Interviewer: The target is an AMP-activated protein kinase glycogen-binding domain-containing protein from Planctomycetota.

Target sequence: MAMKIEEISEPIRVLADCTGGKVTPVRFRWGPRTYVIDAVNGQWTDRSGDTYALHYSVQVGDETYYIHFAAGDVQWWLDRVVLEG

Starting antibody Fv, numbered sequentially along each chain: VH: QVQLVESGGGVVRPGRSLRLSCAASGFTFSDYSMNWVRQAPGKGLEWVAYISSDGSEKYYRDSVKGRFTISRDDSKNTLYLQMNSLRTEDTAVYYCARGVVFKQPDGDWAVKLDVWGLGTTVTVSS VL: DIVMTQSPLSLSVTPGEPASISCRSSQSVETKDDQNYLDWYLQKPGHSPQLLIYLGSLRASGVPDRFSGSGSGTEYTLKISRVEAEDVGVYYCMQSFQIPFTFGQGTKLEIK

Predicted complex (target, then binder):
């Protein structure tokens, strides 16, 4: 399996489904393009000091995007993209 | 199976009160916002009221403010609409509808009404 | 209030042919991030409404792919690529961009 990982580390804007106090991303905008999330492949919480981050691996077409919500900054980030998955 | 069933409709004279109930089943009721939408005979849909999943936010259309109260009892999986001082223009089929809320960090939000009840009929006539 | 205006108000379609229903809002229901807070609902005769399309273009669960939503700003369109007998009913657009949430007046779709 040949995988190419592009590290991005850029802020993004995310629309999330907030059912049951859960935060489930459904779309995000990166640059001029909007990405519709087909599925959430995984999620986990990372804690550091007094803050936390909600992490998601999401499917958009044939690609996997890693995004997170940094609670301390009230800010979403695009961390990386996995190509040729 | 996900289901919403309204009850409590009837025929009443202007100025009277009714309480509508909406029984929810097949899903975790406390996870969702809830809405009332009405439809007058031969007319289109009209949103009436909204209550957030935790019950902390309630919104109403202007024509019912001060007369109608939306509430929820999560222990009974039931949504309510208390309708006071009923008027003839309140005559309609009343639907409860489950709402899924979408949010962005800047405070914007949207809702989709993804599950609807069967409706209960309220007729206000003298 | 945001006024939602649908056209046509009535539509008669031969089975297998396409149909198009438009919805215009009195002000934009699109966020600065291109999110469209616009839904489409179908009310079949004798039934309660059902969700077809949300966020402008996403199909609700179980909705056939012959239904598609598009548009931006103040102009939105529901298209049915091939109308079937089960598609008869009244179609409503709804905005949830601001309170009060408002519906269009409805478009009745009939089979010729």
């Amino acid at each position: 399996m040949a995988m190419k990982i592009e590290e991005i580390s850029e802020p993004i804007r995310v629309l999330a489904d907030c059912t049951g106090g859960k935060v489930t991303p459904v779309r995000f905008r990166w640059g001029p393009r909007t990405y519709v999330i087909d599925a959430v492949n995984g999620q986990w919480t990372d804690r550091s000091g007094d803050t936390y981050a909600l992490h998601y691996s999401v499917q958009v077409g044939d690609e996997t995007y890693y995004i997170h919500f940094a609670a301390g900054d009230v800010q979403w980030w695009l961390d990386r993209v996995v190509l040729e998955g | 199976q996900v289901q919403l069933v309204e009850s409590g409709g009837g025929v009443v004279r202007p100025g009277r009160s009714l309480r509508l109930s909406c029984a929810a089943s097949g899903f975790t009721f406390s996870d969702y916002s809830m809405n009332w939408v009405r439809q007058a005979p031969g007319k289109g849909l009209e949103w009436v009221a909204y209550i957030s999943s935790d019950g902390s936010e309630k919104y109403y259309r202007d024509s019912v403010k001060g007369r109608f109260t939306i509430s929820r009892d999560d222990s009974k999986n039931t949504l309510y609409l208390q309708m006071n001082s009923l008027r003839t223009e309140d005559t309609a089929v009343y639907y409860c509808a489950r709402g899924v809320v979408f949010k962005q960090p800047d405070g914007d939000w949207a809702v989709k009404l993804d599950v609807w009840g069967l409706g209960t009929t309220v007729t206000v006539s003298s | 209030d945001i006024v939602m205006t649908q056209s046509p108000l009535s539509l008669s379609v031969t089975p297998g042919e396409p149909a198009s229903i438009s919805c215009r809002s009195s002000q934009s229901v699109e966020t600065k991030d291109d999110q469209n807070y616009l839904d489409w609902y179908l009310q079949k005769p004798g039934h309660s409404p059902q969700l077809l399309i949300y966020l402008g273009s996403l199909r609700a669960s179980g909705v056939p792919d012959r239904f598609s939503g598009s548009g931006s700003g103040t102009e939105y369109t529901l298209k049915i690529s091939r109308v079937e007998a089960e598609d008869v009913g009244v179609y409503y657009c709804m905005q949830s961009f601001q309170i009060p949430f408002t519906f269009g007046q409805g478009t009745k779709l009939e089979i010729k």

Designer: All structures and mutation effects here come from a model's predictions and its rating of the interface, not from measurement.

Interviewer: What does tyrosine in place of heavy Val101, in CDR-H3, do?

Designer: Computed binding goes down, so the starting design remains the template. Tyrosine is much larger than valine, but neither version is placed reliably on the target, so no contact can explain the result.

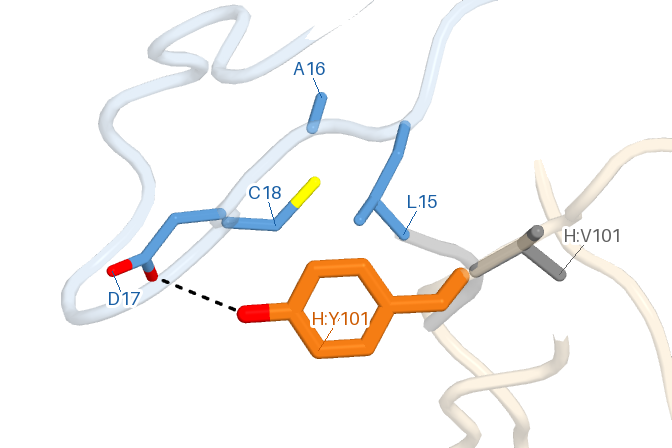
Tyrosine (orange) in place of heavy Val101 (gray), with the old binder laid onto the new pose and target Leu15, Ala16, Asp17 and Cys18 in blue. Only one of the repeated predictions is pictured each time, with dashes for its possible hydrogen bonds; only those that persist from model to model count as bonds in the text.

Interviewer: And next door, tyrosine in place of heavy Phe102?

Designer: That mutant is inferior by the score and is dropped. It adds only a hydroxyl to the ring, and with the binding geometry uncertain, I cannot say what that group meets.

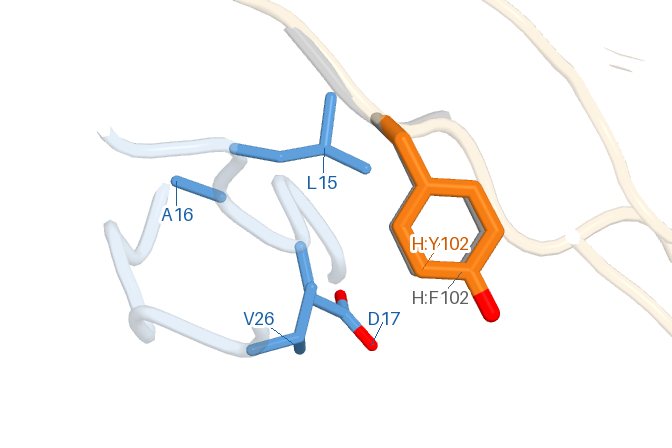
Tyrosine in place of heavy Phe102, with target Leu15, Ala16, Asp17 and Val26.

Interviewer: What about isoleucine in place of heavy Asp31, in CDR-H1?

Designer: It underperforms the template in silico. A small acid gives way to a branched hydrocarbon, and the model still offers no dependable arrangement to interpret.

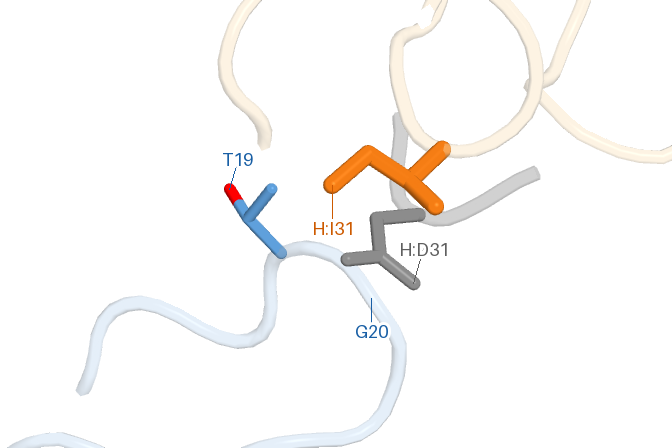
Isoleucine in place of heavy Asp31, with target Thr19 and Gly20.

Interviewer: How does phenylalanine in place of light Asp34, in CDR-L1, fare?

Designer: Computed binding is about the same. Trading a charge for an aromatic ring here leaves the antibody's position unresolved, and the template keeps its aspartate.

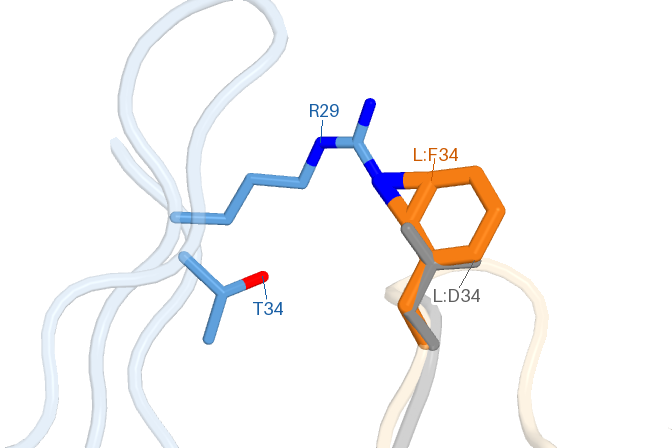
Phenylalanine in place of light Asp34, with target Arg29 and Thr34.

Interviewer: And asparagine in place of light Ser57, in CDR-L2?

Designer: It is level with the template by the score and is not carried forward. Both residues are small and polar, and neither gives a trustworthy picture of the complex.

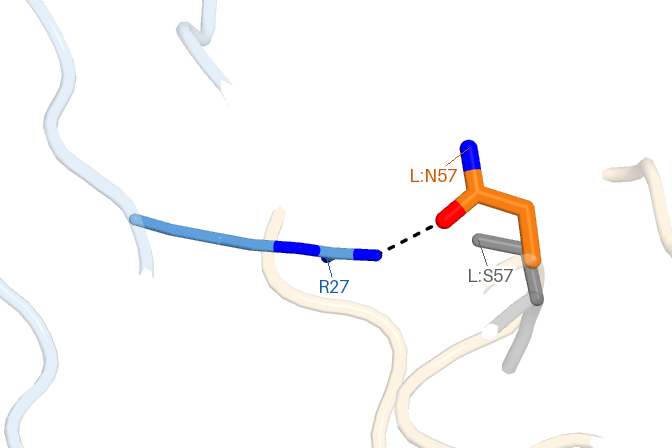
Asparagine in place of light Ser57, with target Arg27.

Interviewer: What happens with phenylalanine in place of light Gln35, in CDR-L1?

Designer: The modelled interface improves greatly, and this mutant becomes the template. The antibody now takes up a well-defined position, with the new ring against target Val14, Leu15, Arg27, Phe28 and Thr34.

These strand residues offer a good deal of nonpolar surface, since even arginine has a hydrocarbon stem beneath its charge. A broad, rigid ring probably covers that surface better than a flexible, polar glutamine, although there are no reliable glutamine contacts to compare.

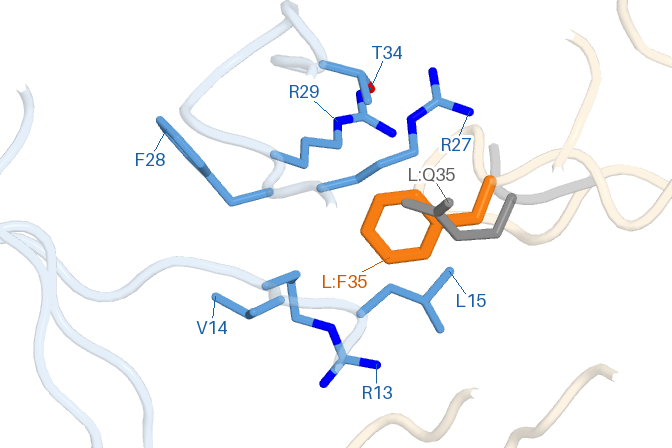
Phenylalanine in place of light Gln35, with target Val14, Leu15, Arg27, Phe28 and Thr34.

Interviewer: In CDR-H3, what about tyrosine in place of heavy Lys103?

Designer: It is predicted to weaken binding sharply, so lysine stays. Both residues form a backbone-to-backbone hydrogen bond with target Ala16 and rest against target Cys18. The contacts therefore don't account for the loss. A bulky ring may be awkward beside the paired backbones, but that is conjecture.

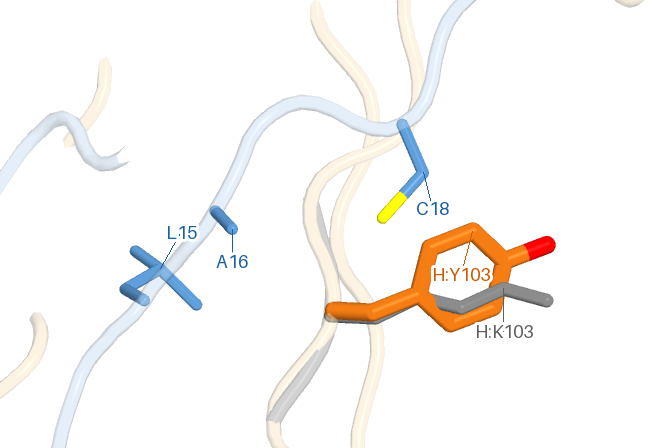
Tyrosine in place of heavy Lys103, with target Leu15, Ala16 and Cys18.

Interviewer: And valine in place of heavy Pro105, in the same loop?

Designer: Computed binding goes up, and the valine joins light Phe35 in the template. Proline lies against target Trp76, whereas valine meets target Phe69 and Val74. Its branched, nonpolar side chain plausibly suits that hydrophobic pair. Removing proline also frees the backbone, and this mutation cannot separate the two effects.

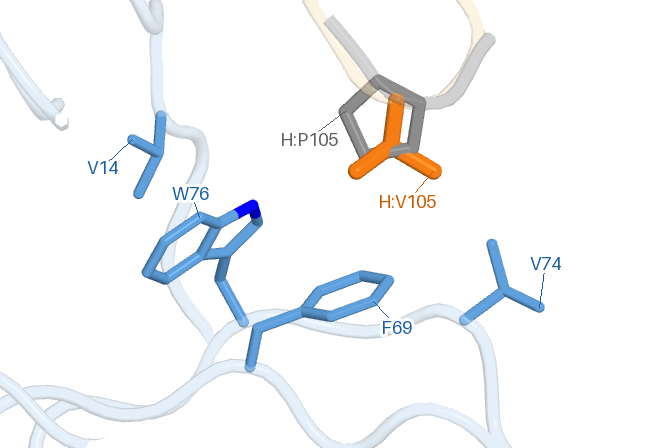
Valine in place of heavy Pro105, with target Val14, Phe69, Val74 and Trp76.

Interviewer: What does threonine in place of heavy Asp31 do?

Designer: The mutant is far inferior by the score and is set aside. Aspartate touches Gly20, in a target loop, and their backbones share a hydrogen bond. Threonine preserves both interactions, so the cause isn't visible there. Losing the negative charge or adding a branch close to the backbone could matter, and either would also fit the earlier isoleucine result.

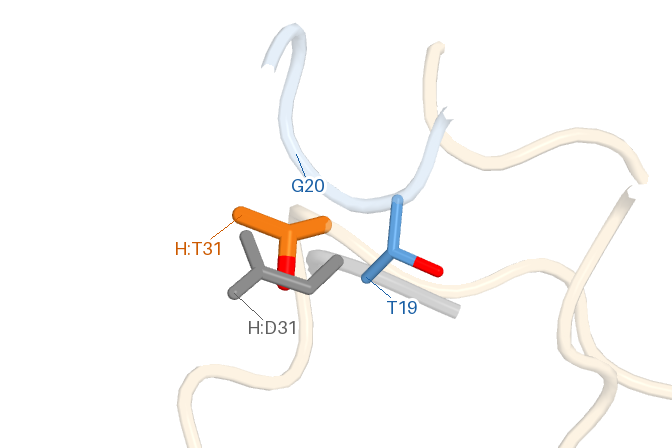
Threonine in place of heavy Asp31, with target Thr19 and Gly20.

Interviewer: How about isoleucine in place of light Phe35?

Designer: The modelled interface deteriorates badly, and phenylalanine is retained. Isoleucine still reaches target Leu15 and Arg27 but gives up Val14, Phe28 and Thr34.

The neighbours change too. Light Tyr37 leaves target Leu15, light Leu55 loses its backbone hydrogen bond to target Arg27, and light Asp33 exchanges a backbone hydrogen bond to target Thr34 for one to Arg27. Being hydrophobic seems insufficient here: the ring's reach and flat shape may also hold the surrounding loops in position.

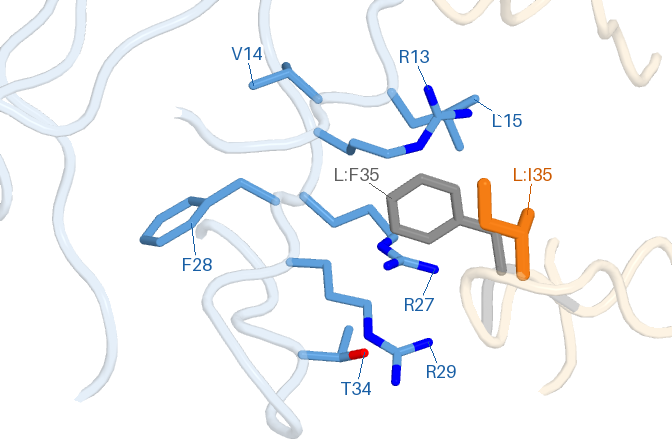
Isoleucine in place of light Phe35, with target Val14, Leu15, Arg27, Phe28 and Thr34.

Interviewer: And serine in place of light Leu58, in CDR-L2?

Designer: It outperforms the template in silico by a wide margin and takes over that role. Leucine's contact with target Val36 is replaced by a hydrogen bond from serine to target Arg27. Meanwhile, light Leu55 gains packing against that arginine, and light Phe35 extends its contacts to target Arg29.

My reading is that a small polar residue gives target Arg27 a partner and lets the light chain settle more snugly, which outweighs the lost hydrophobic contact.

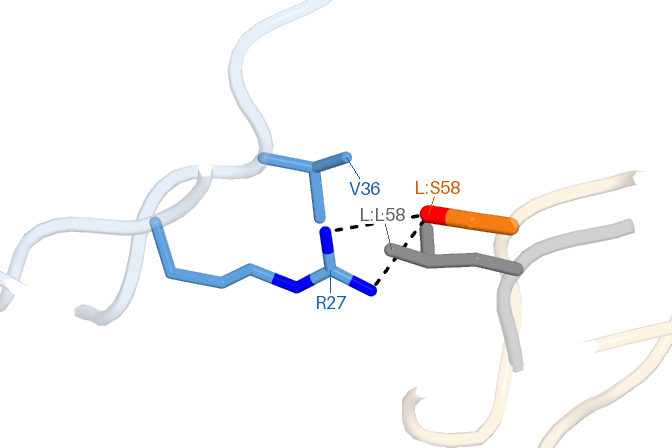
Serine in place of light Leu58, with target Arg27 and Val36.

Interviewer: What comes of threonine in place of heavy Gln104, in CDR-H3?

Designer: Computed binding hardly moves, so the template keeps glutamine. Either residue lies against target Leu15, suggesting that this contact doesn't need glutamine's length. Light Phe35 loses touch with target Arg29 at no evident cost.

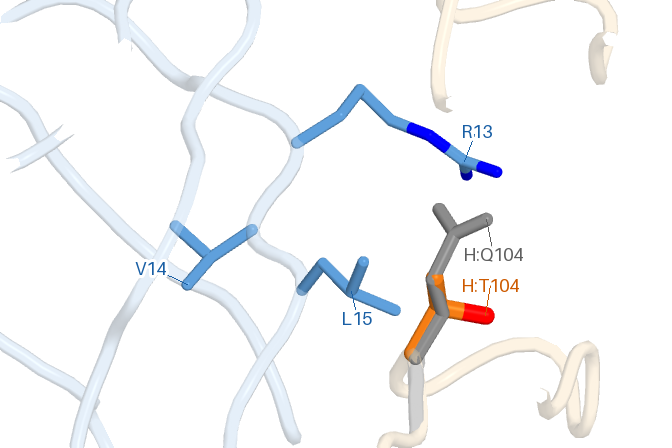
Threonine in place of heavy Gln104, with target Arg13, Val14 and Leu15.

Interviewer: And glutamine in place of heavy Lys103?

Designer: The two are roughly tied by the score, and lysine stays. Glutamine maintains the backbone bond with target Ala16 but no longer touches target Cys18. Apparently neither that packing nor the positive charge is essential.

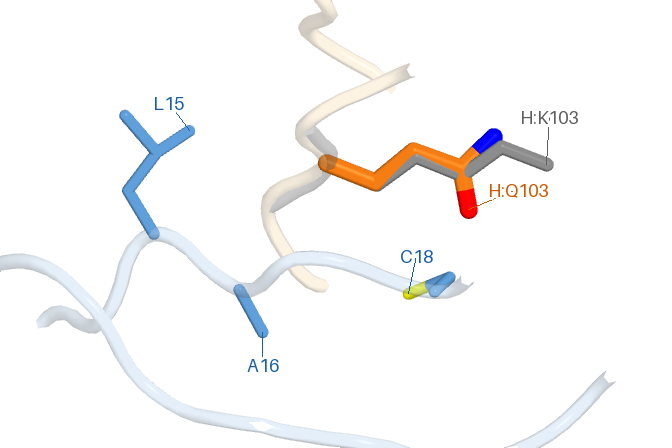
Glutamine in place of heavy Lys103, with target Leu15, Ala16 and Cys18.

Interviewer: What about methionine in place of heavy Lys103?

Designer: Predicted binding is essentially unchanged, and the template stands. Methionine keeps both the backbone bond with target Ala16 and the contact with target Cys18. Lysine, glutamine and methionine are all long and flexible, which may be why they are interchangeable here while tyrosine, on an earlier template, is poorly tolerated.

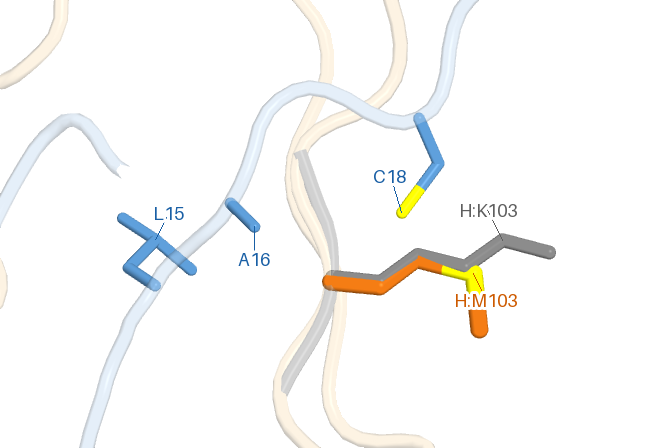
Methionine in place of heavy Lys103, with target Leu15, Ala16 and Cys18.

Interviewer: How does leucine in place of heavy Phe102 compare?

Designer: It is predicted to weaken binding and is not adopted. Phenylalanine spans target Leu15, Ala16, Asp17 and Val26, while leucine reaches only Leu15 and Asp17. Target Cys18 also loses its backbone bond with heavy Val101 and its packing with heavy Lys103, and light Phe35 parts from target Arg29.

The ring may brace CDR-H3 along the target strand. Since tyrosine also underperforms in the starting design, the preference seems to be for a ring without a polar tip.

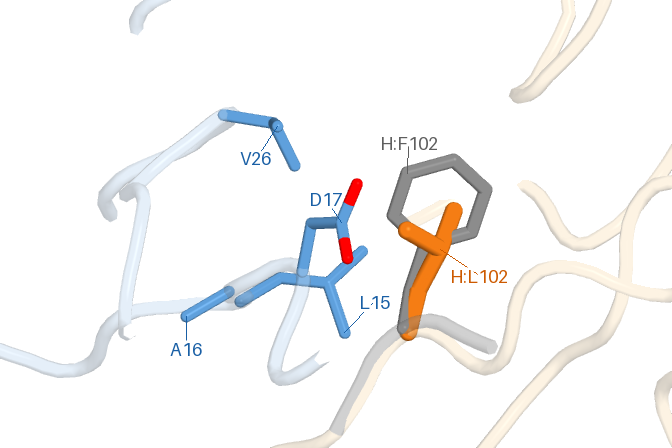
Leucine in place of heavy Phe102, with target Leu15, Ala16, Asp17 and Val26.

Interviewer: And glutamate in place of heavy Asp31?

Designer: It performs about like the template in silico, so aspartate remains. Glutamate still touches target Gly20 but lacks the backbone hydrogen bond. Threonine keeps that bond and fares far worse against its own template, so the bond is unlikely to be decisive. A preference for negative charge, or against branching next to the backbone, fits all three replacements.

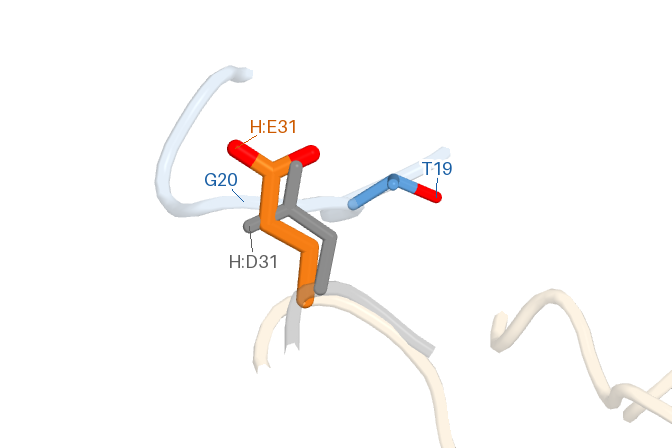
Glutamate in place of heavy Asp31, with target Thr19 and Gly20.

Interviewer: What does tyrosine in place of light Leu55, in CDR-L2, do?

Designer: Computed binding drops steeply, and the template keeps leucine. That residue nestles against target Leu15 and Arg27 and makes a backbone hydrogen bond to the arginine. With tyrosine, the model can no longer place the antibody with confidence. The larger ring may crowd this spot, though there is no reliable structure to confirm it.

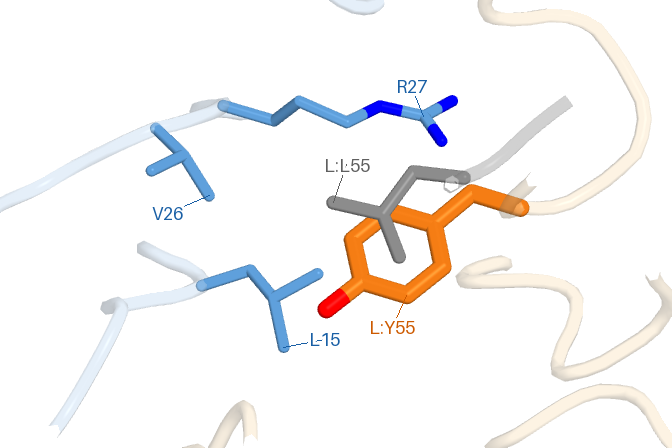
Tyrosine in place of light Leu55, with target Leu15, Val26 and Arg27.

Interviewer: Which design comes out best overall?

Designer: The one with phenylalanine in place of light Gln35, valine in place of heavy Pro105 and serine in place of light Leu58. It is far superior to the start by the score, and its interface is confidently predicted.

Its sequence is: VH: QVQLVESGGGVVRPGRSLRLSCAASGFTFSDYSMNWVRQAPGKGLEWVAYISSDGSEKYYRDSVKGRFTISRDDSKNTLYLQMNSLRTEDTAVYYCARGVVFKQVDGDWAVKLDVWGLGTTVTVSS VL: DIVMTQSPLSLSVTPGEPASISCRSSQSVETKDDFNYLDWYLQKPGHSPQLLIYLGSSRASGVPDRFSGSGSGTEYTLKISRVEAEDVGVYYCMQSFQIPFTFGQGTKLEIK

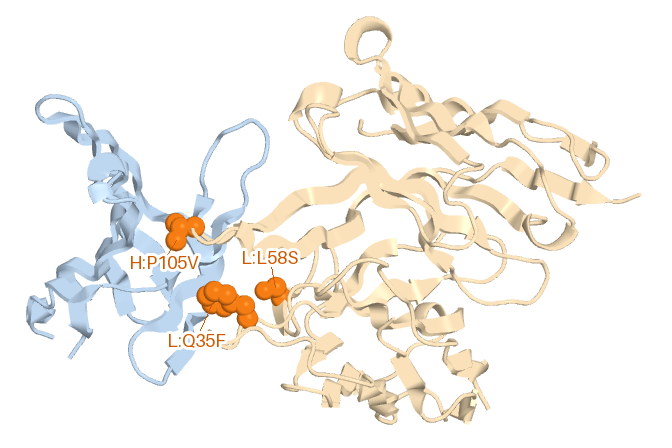
The whole final complex, with the target pale blue, the binder pale orange and the side chains that differ from the start as orange spheres.

Interviewer: So what does this target want from a binder?

Designer: The predictions favor two phenylalanines around target Leu15: light Phe35, which bridges to the strand carrying target Arg27 and Phe28, and heavy Phe102, which reaches target Val26. They also favor a compact hydrophobic valine at heavy 105, facing target Phe69 and Val74. Beside target Arg27, they prefer leucine at light 55 for packing and a small hydrogen-bonding serine at light 58.

Backbone pairing appears to align the heavy chain, with its Val101, Lys103 and Asp31 bonded to target Cys18, Ala16 and Gly20 respectively. Side chains still matter there: heavy 103 does best with a long, flexible one and heavy 31 with an acidic one. Heavy 104 accepts either glutamine or threonine.

Modelled salt bridges join heavy Asp106 and light Asp33 to target Arg13, and light Asp34 to target Arg29, though no mutant tests their worth in the well-defined complex.

The predictions argue against tyrosine at heavy 101, 102 or 103 or at light 55, against threonine or isoleucine at heavy 31, and against shrinking either central phenylalanine to an aliphatic side chain.